Mutating a minibinder against ribosomal protein uS5

One arginine stood out on the target, the bacterial small ribosomal subunit protein uS5. It lay on a β-strand, where the starting 85-residue minibinder met it with a salt bridge, a hydrogen bond and side-chain packing at once. All structures and effects on binding described here were computed, not measured.

Target sequence: MAEEKLKEKVLMVRRVAKVVEGGKRLHFNALVAVGDGNSMVGIGYAKANELIDAVRKAINKAKKNMFTVKFQRKQRTIPHEVEIEYKSCKLVMKPAAPGTGIIAETNLRSILELAGYHDVITKIIGSTNPILVAKVAVMALNSLETPEEVAKRRGISISKMFGISTTEK

Starting binder sequence: EEEEFDPEEFEKYDKEYQKMVKKFRKKGKPPTLFAFLKFMQKIGNAAVMDIFFEIFRENYGGNIFTSLKKLKKEEEEDEEEERRQ

Computed backbone of the complex, before any changes:
């Protein structure tokens, strides 16, 4: 397996009391990020009666949810700016030069590090609820396109309609 | 809205947290994730639980890394230690 040495990071744990017949029962939630540190990251959220089990379940879900992220040509940053909003959480991410580091909220930083980014500038506007942060992060990373992908889509389309080259001076 | 910070519960579990840390310090090792999660499971107040999660993350790894194999190994070590005491 080329695989991989996957790294897992617990982003959040919470205790939840659930009222049932006969009293209260304790349930635990865990949010986990998994990544290879190179190009893939996944997020898992799970519940269980014991905290350890919630973490184990979340790790397994994160592994099943892994996806490939995109980079700017030979740099460990995102290819372009992106803005994503989900409920009360808005995430803005911008490419950054080598040496900048990841400037991000704690959980977002963990997700970006696990995905293999070294330099990204981000800002979260509104809620920093870890579940919402993880959701907008996944949405933002999935929306990224490489320059080659953009050029192929636009160039092919534009060429067919109008021709791209001009013979002007 | 849920739960206000409970200072008495914080003080109680701060003593337990320090005891856990000291036990691992005697071995020259940082606390394991399993030991920390076992400690966290005892806490009833959500605000106190959140504080200890942040304290642990800050002190022993802004990046809390684990794997299922490592977590299981830590669980086995903890259970073996309990039987000796």
């Amino acid at each position: 397996m080329a695989e991989e040495k996957l790294k897992e990071k617990v982003l959040m744990v919470r205790r939840v009391a659930k009222v049932v017949e006969g009293g209260k029962r304790l349930h635990f939630n865990a949010l986990v990020a998994v990544g290879d540190g190179n190009s893939m990251v996944g997020i898992g959220y799970a519940k269980a009666n014991e905290l350890i089990d919630a973490v184990r379940k979340a790790i397994n879900k994160a592994k099943k949810n892994m996806f490939t992220v995109k980079f700017q040509r030979k740099q460990r940053t995102i290819p372009h700016e992106v803005e994503i909003e989900y409920k009360s959480c808005k995430l803005v991410m911008k490419p950054a030069a080598p040496g900048t580091g990841i400037i991000a909220e704690t959980n977002l930083r963990s997700i970006l590090e696990l995905a293999g980014y070294h330099d990204v500038i981000t800002k979260i506007i509104g809620s920093t609820n870890p579940i919402l942060v993880a959701k907008v992060a996944v949405m933002a990373l999935n929306s990224l396109e490489t320059p080659e992908e953009v050029a192929k889509r636009r160039g092919i389309s534009i060429s067919k309609m109008f021709g791209i080259s001009t013979t002007e001076k | 809205e849920e739960e206000e910070f409970d200072p008495e519960e914080f003080e109680k579990y701060d003593k337990e947290y320090q005891k856990m840390v000291k036990k691992f310090r005697k071995k020259g090792k940082p606390p394991t994730l399993f030991a920390f999660l076992k400690f966290m499971q005892k806490i009833g107040n959500a605000a106190v639980m959140d504080i200890f999660f942040e304290i642990f993350r800050e002190n022993y790894g802004g990046n809390i890394f684990t794997s299922l194999k490592k977590l299981k190994k830590e669980e086995e070590e903890d259970e073996e230690e309990e039987r000796r005491q």

That arginine was Arg15, near the end of a run of target strand residues beginning at Lys7. The binder lay along this stretch and also covered a helical patch formed by the target's Leu51, Ile52, Val55, Arg56 and Ile59. Each variant was built on, and compared with, the best design so far, called the template. Mutations always refer to the binder.

The first variant combined Leu37Met and Phe53Arg, and it appeared in the model to impair binding. In the template, Leu37 in the binder's second helix rested against the target's Leu51, Ile52 and Val55, while Phe53 in the third helix covered target residues Val10 to Val13. The variant could not be placed reliably, so its contacts were unknown. Putting a charge on a largely nonpolar surface was a plausible cost, but the more flexible methionine could also have contributed. Neither mutation was kept.

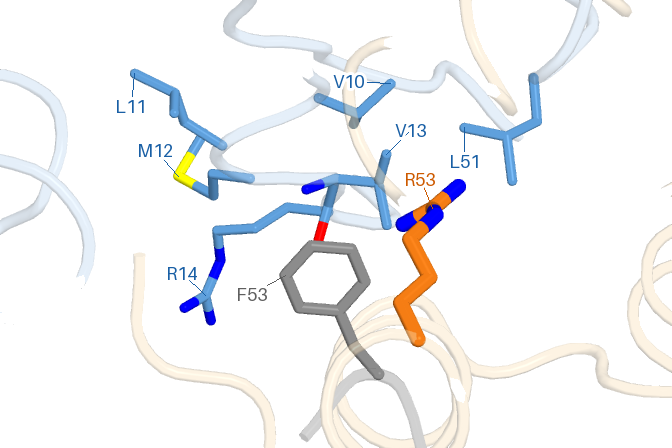
Phe53Arg near target Val10, Leu11, Met12 and Val13, with the variant laid onto the earlier pose, the old side chain in gray, the new one in orange and target residues in blue. In every panel, a dashed line is a polar contact in that particular model; some don't hold up in repeat predictions, and the text doesn't count them.

Upon Gly44Lys, the complex was predicted to form about as readily as before. Gly44, in a binder loop, had hydrogen bonded through its backbone to the target's Arg15. Lysine packed against that arginine instead, and the backbone of neighboring binder residue Ile43 took up a hydrogen bond to it. The exchange seemed roughly even, and the template stayed as it was.

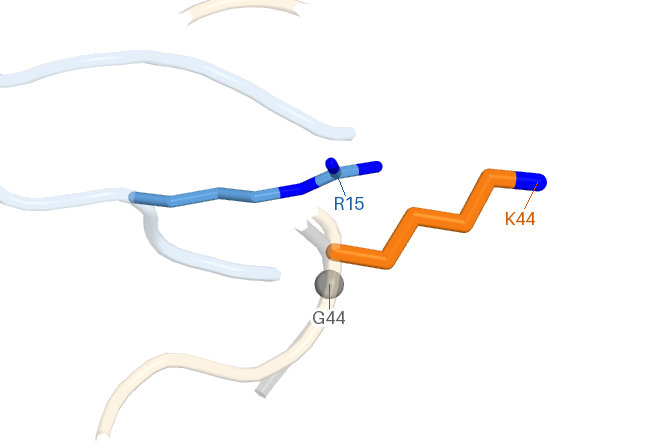
Gly44Lys beside target Arg15.

With Met49Leu and Leu68Tyr, predicted affinity decreased relative to the template. Met49, in the binder's third helix, had lain across the target's Val13, Arg14, Arg15 and Phe28, and Leu68 in the fourth helix had contacted the target's Arg56 and Ile59. No dependable arrangement emerged for the variant. Leucine is shorter and less adaptable than methionine, and tyrosine is much bulkier than leucine, so either could have spoiled a close fit. The pair was dropped.

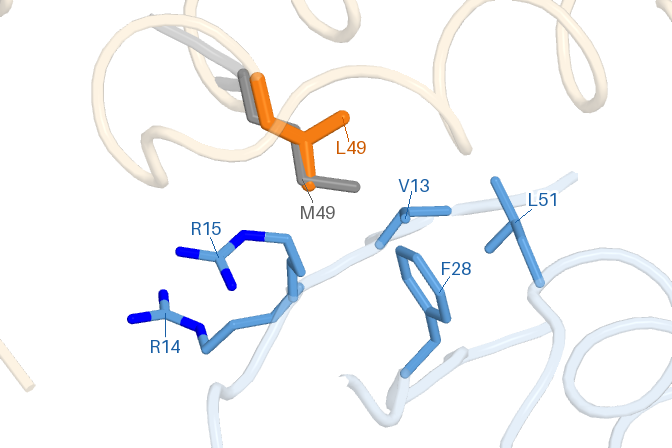
Met49Leu among target Val13, Arg14, Arg15, Phe28 and Leu51.

Leu37Gln with Ile64Val left the binder's modeled hold on the target looser. Glutamine put a polar amide where leucine had met the target's nonpolar Leu51, Ile52 and Val55. Valine shortened a binder loop residue that had only grazed the target's Glu8, Lys9 and Val10. The binding geometry became uncertain, and the variant was discarded. Both replacements of Leu37 had now accompanied a setback, suggesting that leucine suited this patch, although neither had been tested alone.

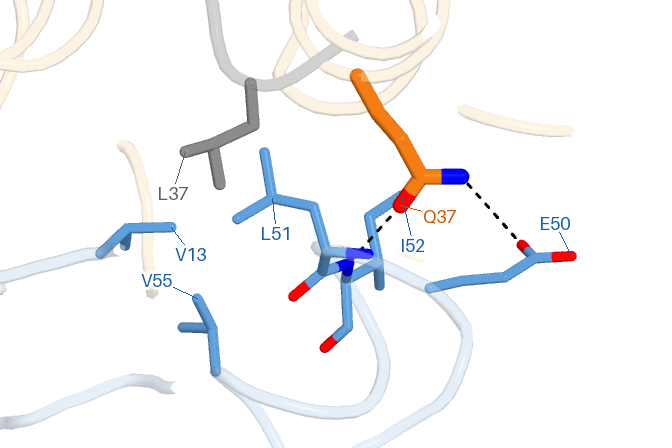
Leu37Gln facing target Leu51, Ile52 and Val55.

In the Asp50Glu variant, predicted recognition of the target was about equal to that of the template. Asp50, in the binder's third helix, had formed a salt bridge with the target's Arg14, whereas the longer glutamate found no lasting partner. The bridge therefore seemed to contribute little, as is common for ion pairs that compete with water. The template retained aspartate.

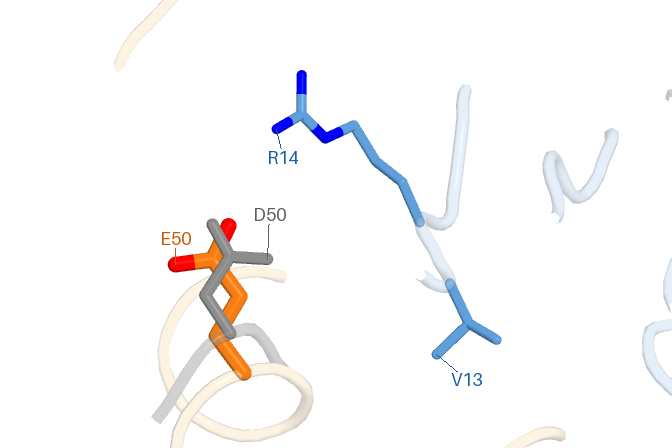
Asp50Glu near target Val13 and Arg14.

In simulations of the complex, the variant carrying Met49Arg and Phe53Tyr was predicted to bind less favorably than the template. The original side chains had together covered the target strand from Val10 to Arg15, and the model gave no trustworthy placement once they were replaced. Arginine would have brought positive charge close to the target's Arg14 and Arg15, and tyrosine would have added a hydroxyl to a mostly nonpolar contact. Their effects could not be separated, and both were left behind.

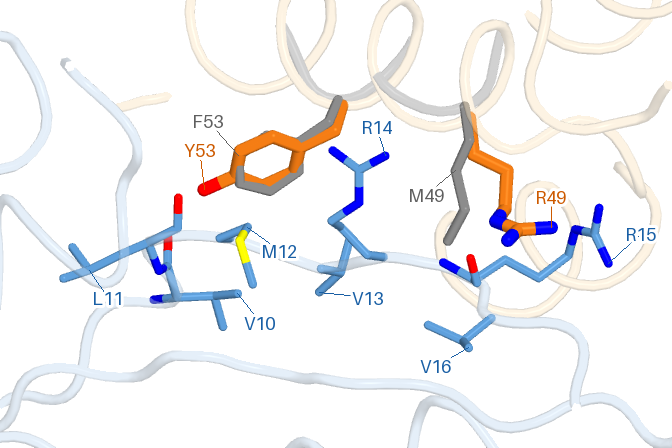
Phe53Tyr and Met49Arg along target residues Val10 to Val16, with the variant laid onto the earlier pose.

The next variant paired Met40Ile with Arg57Trp, which appeared to weaken modeled binding. Met40, in the binder's second helix, had only brushed the target's Val13 and Leu51. Arg57, in the third helix, had hydrogen bonded to the target's Leu11 backbone and Asn107 and leaned on its Thr106. Tryptophan lacks arginine's flexible reach and multiple hydrogen-bond donors, which offered one explanation. With the complex poorly defined and two residues changed, this remained a guess, and the template stood.

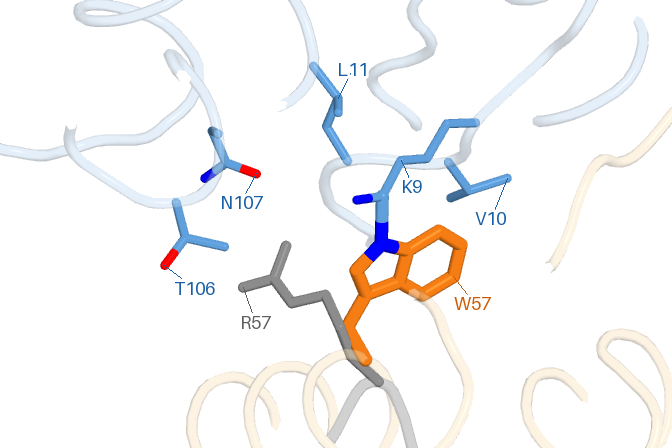
Arg57Trp near target Leu11, Thr106 and Asn107.

Upon Ile64Leu, the complex was predicted to form far more readily. Isoleucine had scarcely reached the target strand, but leucine packed against the target's Lys9 and made a backbone-to-backbone hydrogen bond with its Val10. The two side chains have the same atoms, with isoleucine branching closer to the main chain. Moving the branch outward probably let the loop settle against the strand, so that a change of side chain brought a backbone interaction with it. This variant became the template.

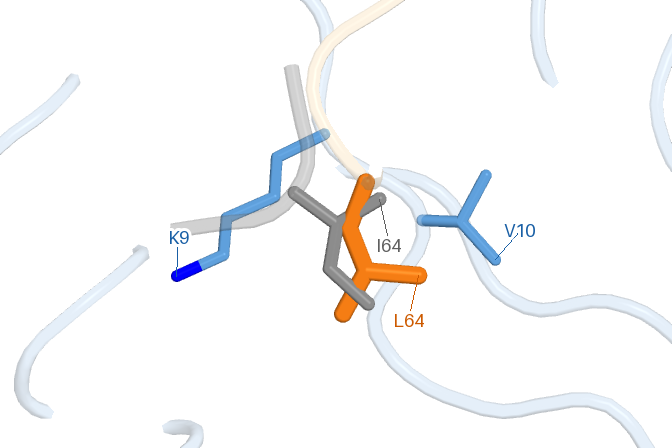
Ile64Leu beside target Lys9 and Val10.

With Gln18Asn and Leu64Ile, predicted affinity fell sharply. Gln18, in the binder's first helix, had made no persistent contact with the target, while Leu64 had engaged the target's Lys9 and Val10. Restoring isoleucine undid the previous mutation and probably accounted for much of the drop. However, this variant had no reliable placement, whereas the starting design had one, so the asparagine may also have mattered. The Leu64 template was retained.

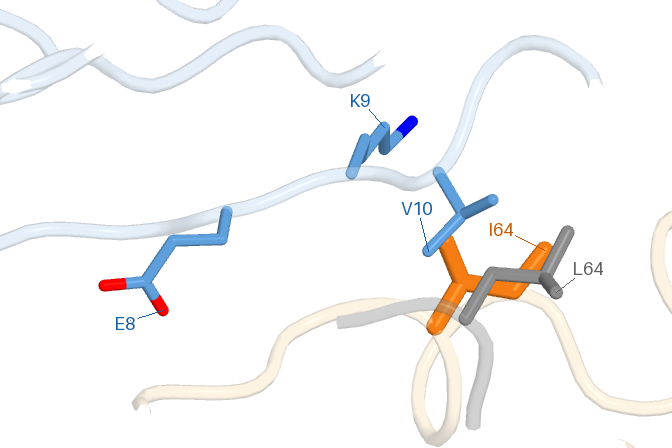
Leu64Ile near target Glu8, Lys9 and Val10.

Gln41Leu with Gly44Val left the modeled hold on the target much looser. Gln41, in the binder's second helix, had packed against the target's Phe28 and Glu50 and hydrogen bonded to the backbone of its Leu51, a bond that a leucine side chain cannot make. Valine, branched next to the main chain, might have constrained the loop near the target's Arg15 in a way that lysine had not. The model did not settle on a complex that could distinguish these ideas, and neither mutation was carried forward.

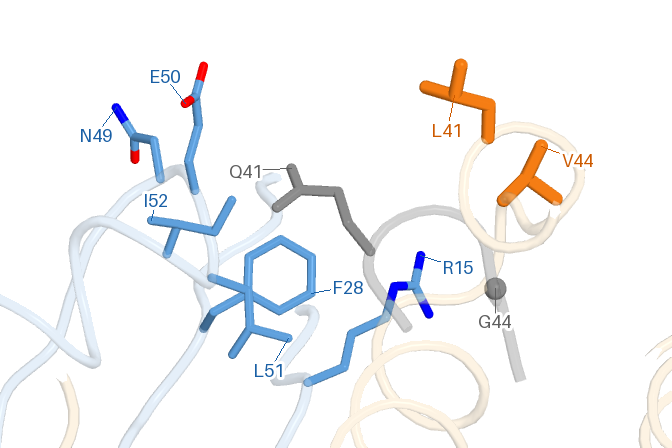
Gln41Leu and Gly44Val near target Arg15, Phe28, Glu50 and Leu51, with the variant laid onto the earlier pose.

In the variant with Glu11Lys and Phe65Tyr, predicted recognition of the target improved. Binder position 11, in the first helix, had no stable target contact before or after. Tyr65, in the loop beside Leu64, packed against the target's Lys7 and Lys9 just as phenylalanine had. An aromatic ring suits the hydrocarbon stems of lysines, but the unchanged contacts did not explain the gain or show which mutation supplied it. Both entered the template.

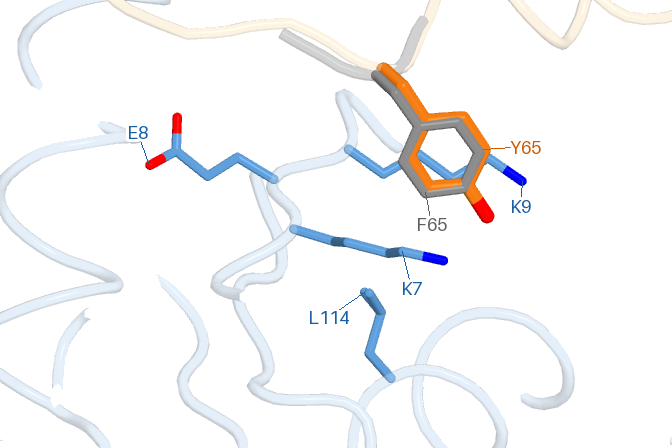
Phe65Tyr near target Lys7, Glu8, Lys9 and Leu114.

In simulations, the variant with Phe34Tyr and Asn63Gln was predicted to bind more favorably than the template. Tyr34, in the binder's second helix, preserved phenylalanine's contact with the target's Ile52, and binder loop position 63 had no steady partner with either amide. Again the contacts offered no explanation, and the two mutations were adopted together.

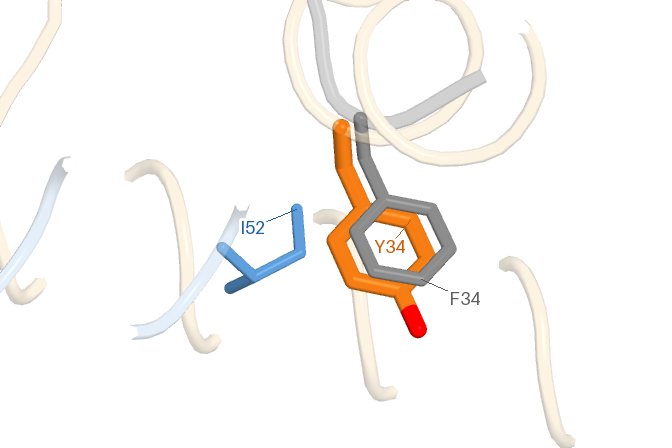
Phe34Tyr against target Ile52.

Gln41Leu was then modeled alone, and it appeared to impair binding. Leucine still packed against the target's Phe28 and Leu51, but it lost the contact with Glu50 and the hydrogen bond to the Leu51 backbone. Despite its nonpolar neighbors, the position evidently benefited from an amide that could satisfy a target backbone group. This also suggested that Gln41Leu had contributed to the earlier decline alongside Gly44Val. Glutamine stayed.

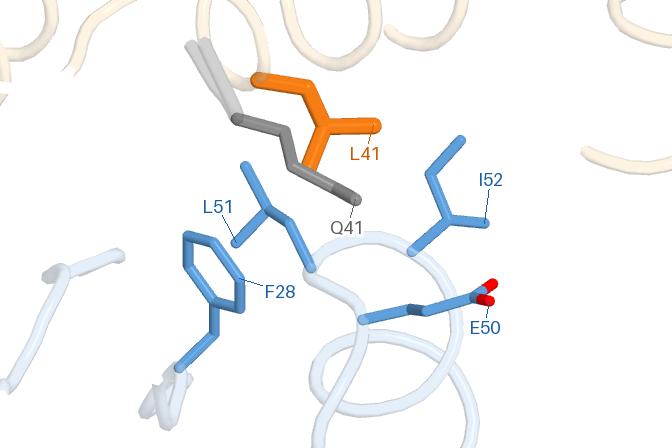
Gln41Leu among target Phe28, Glu50, Leu51 and Ile52.

Upon Leu64Tyr, the complex was predicted to form far less readily. Tyrosine lay against the target's Lys7 and Leu114, giving up leucine's packing on Lys9 and backbone bond with Val10. Elsewhere, binder Tyr65 lost target Lys9, binder Gln41 no longer packed on target Leu51, and the salt bridge from binder Asp50 to target Arg14 disappeared. Binder Arg57 regained a hydrogen bond to the target's Leu11 backbone, evidently too little to compensate. The ring was probably too large for leucine's place and shifted the interface. With the isoleucine results, this pointed to a need for a particular shape beyond mere hydrophobicity, and Leu64 was kept.

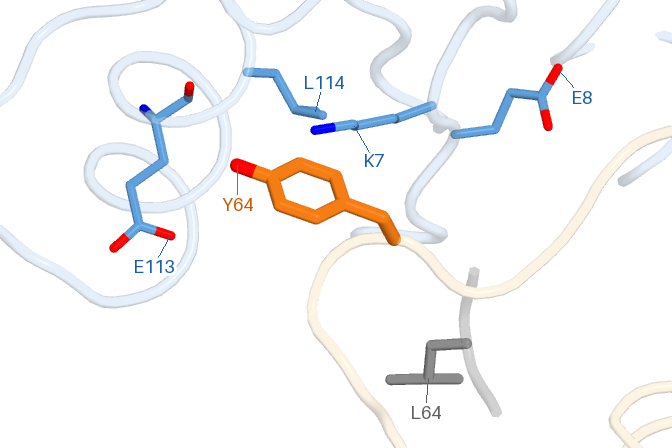
Leu64Tyr near target Lys7, Glu8, Glu113 and Leu114, with the old binder laid onto the new pose.

With Glu3Lys and Ile43Tyr, predicted affinity decreased relative to the template. The binder's Glu3, near its N-terminus, had formed a salt bridge with the target's Arg15, which binder loop residue Ile43 had lightly touched. Neither replacement held a contact, and binder Gln41 also stopped packing on target Leu51. Reversing the charge next to an arginine was a likely cost, though the tyrosine could have shared the responsibility. The variant was set aside.

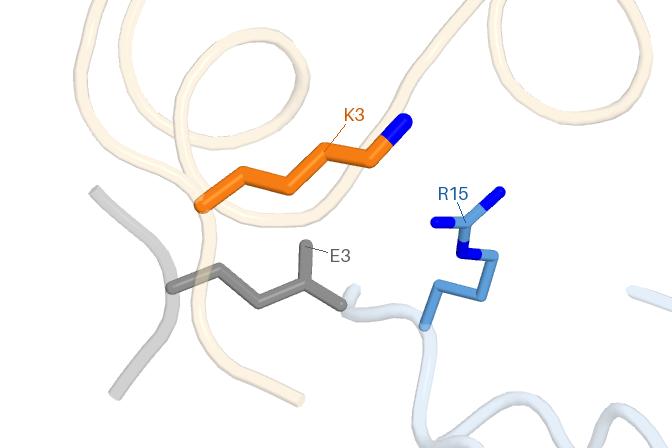
Glu3Lys near target Arg15.

The best design overall carried Glu11Lys, Phe34Tyr, Asn63Gln, Ile64Leu and Phe65Tyr. It was predicted to bind far better than the starting design, with a confidently modeled interface that also included a salt bridge from binder Lys69 to the target's Glu3.

Final binder sequence: EEEEFDPEEFKKYDKEYQKMVKKFRKKGKPPTLYAFLKFMQKIGNAAVMDIFFEIFRENYGGQLYTSLKKLKKEEEEDEEEERRQ

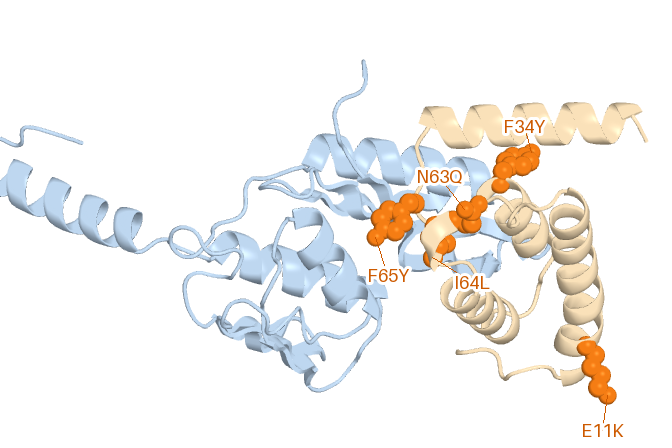
The whole final complex, with the target in pale blue, the binder in pale orange and the side chains that differ from the start as orange spheres.

Taken together, the predictions favored a binder that followed the target's strand closely. The clearest preferences, each isolated by single mutations, were for leucine at binder position 64, where it accompanied backbone pairing with target Val10, and glutamine at 41, where it bonded to the backbone of target Leu51. Binder Thr66 extended the backbone pairing to target Glu8. Evidence from paired mutations favored keeping the binder's nonpolar Met49 and Phe53 over the strand, Leu37 and Leu68 against the target helix, Arg57 toward target Asn107, and an acidic residue at binder position 3 facing target Arg15. Tyrosines at binder positions 34 and 65 fitted well, although their individual benefit was unproven, while position 44 tolerated lysine and position 50 tolerated glutamate. The predictions argued against isoleucine or a bulky ring at 64 and against leucine in place of the amide at 41. More tentatively, they disfavored charged or polar groups in the nonpolar contacts and positive charge at binder position 3.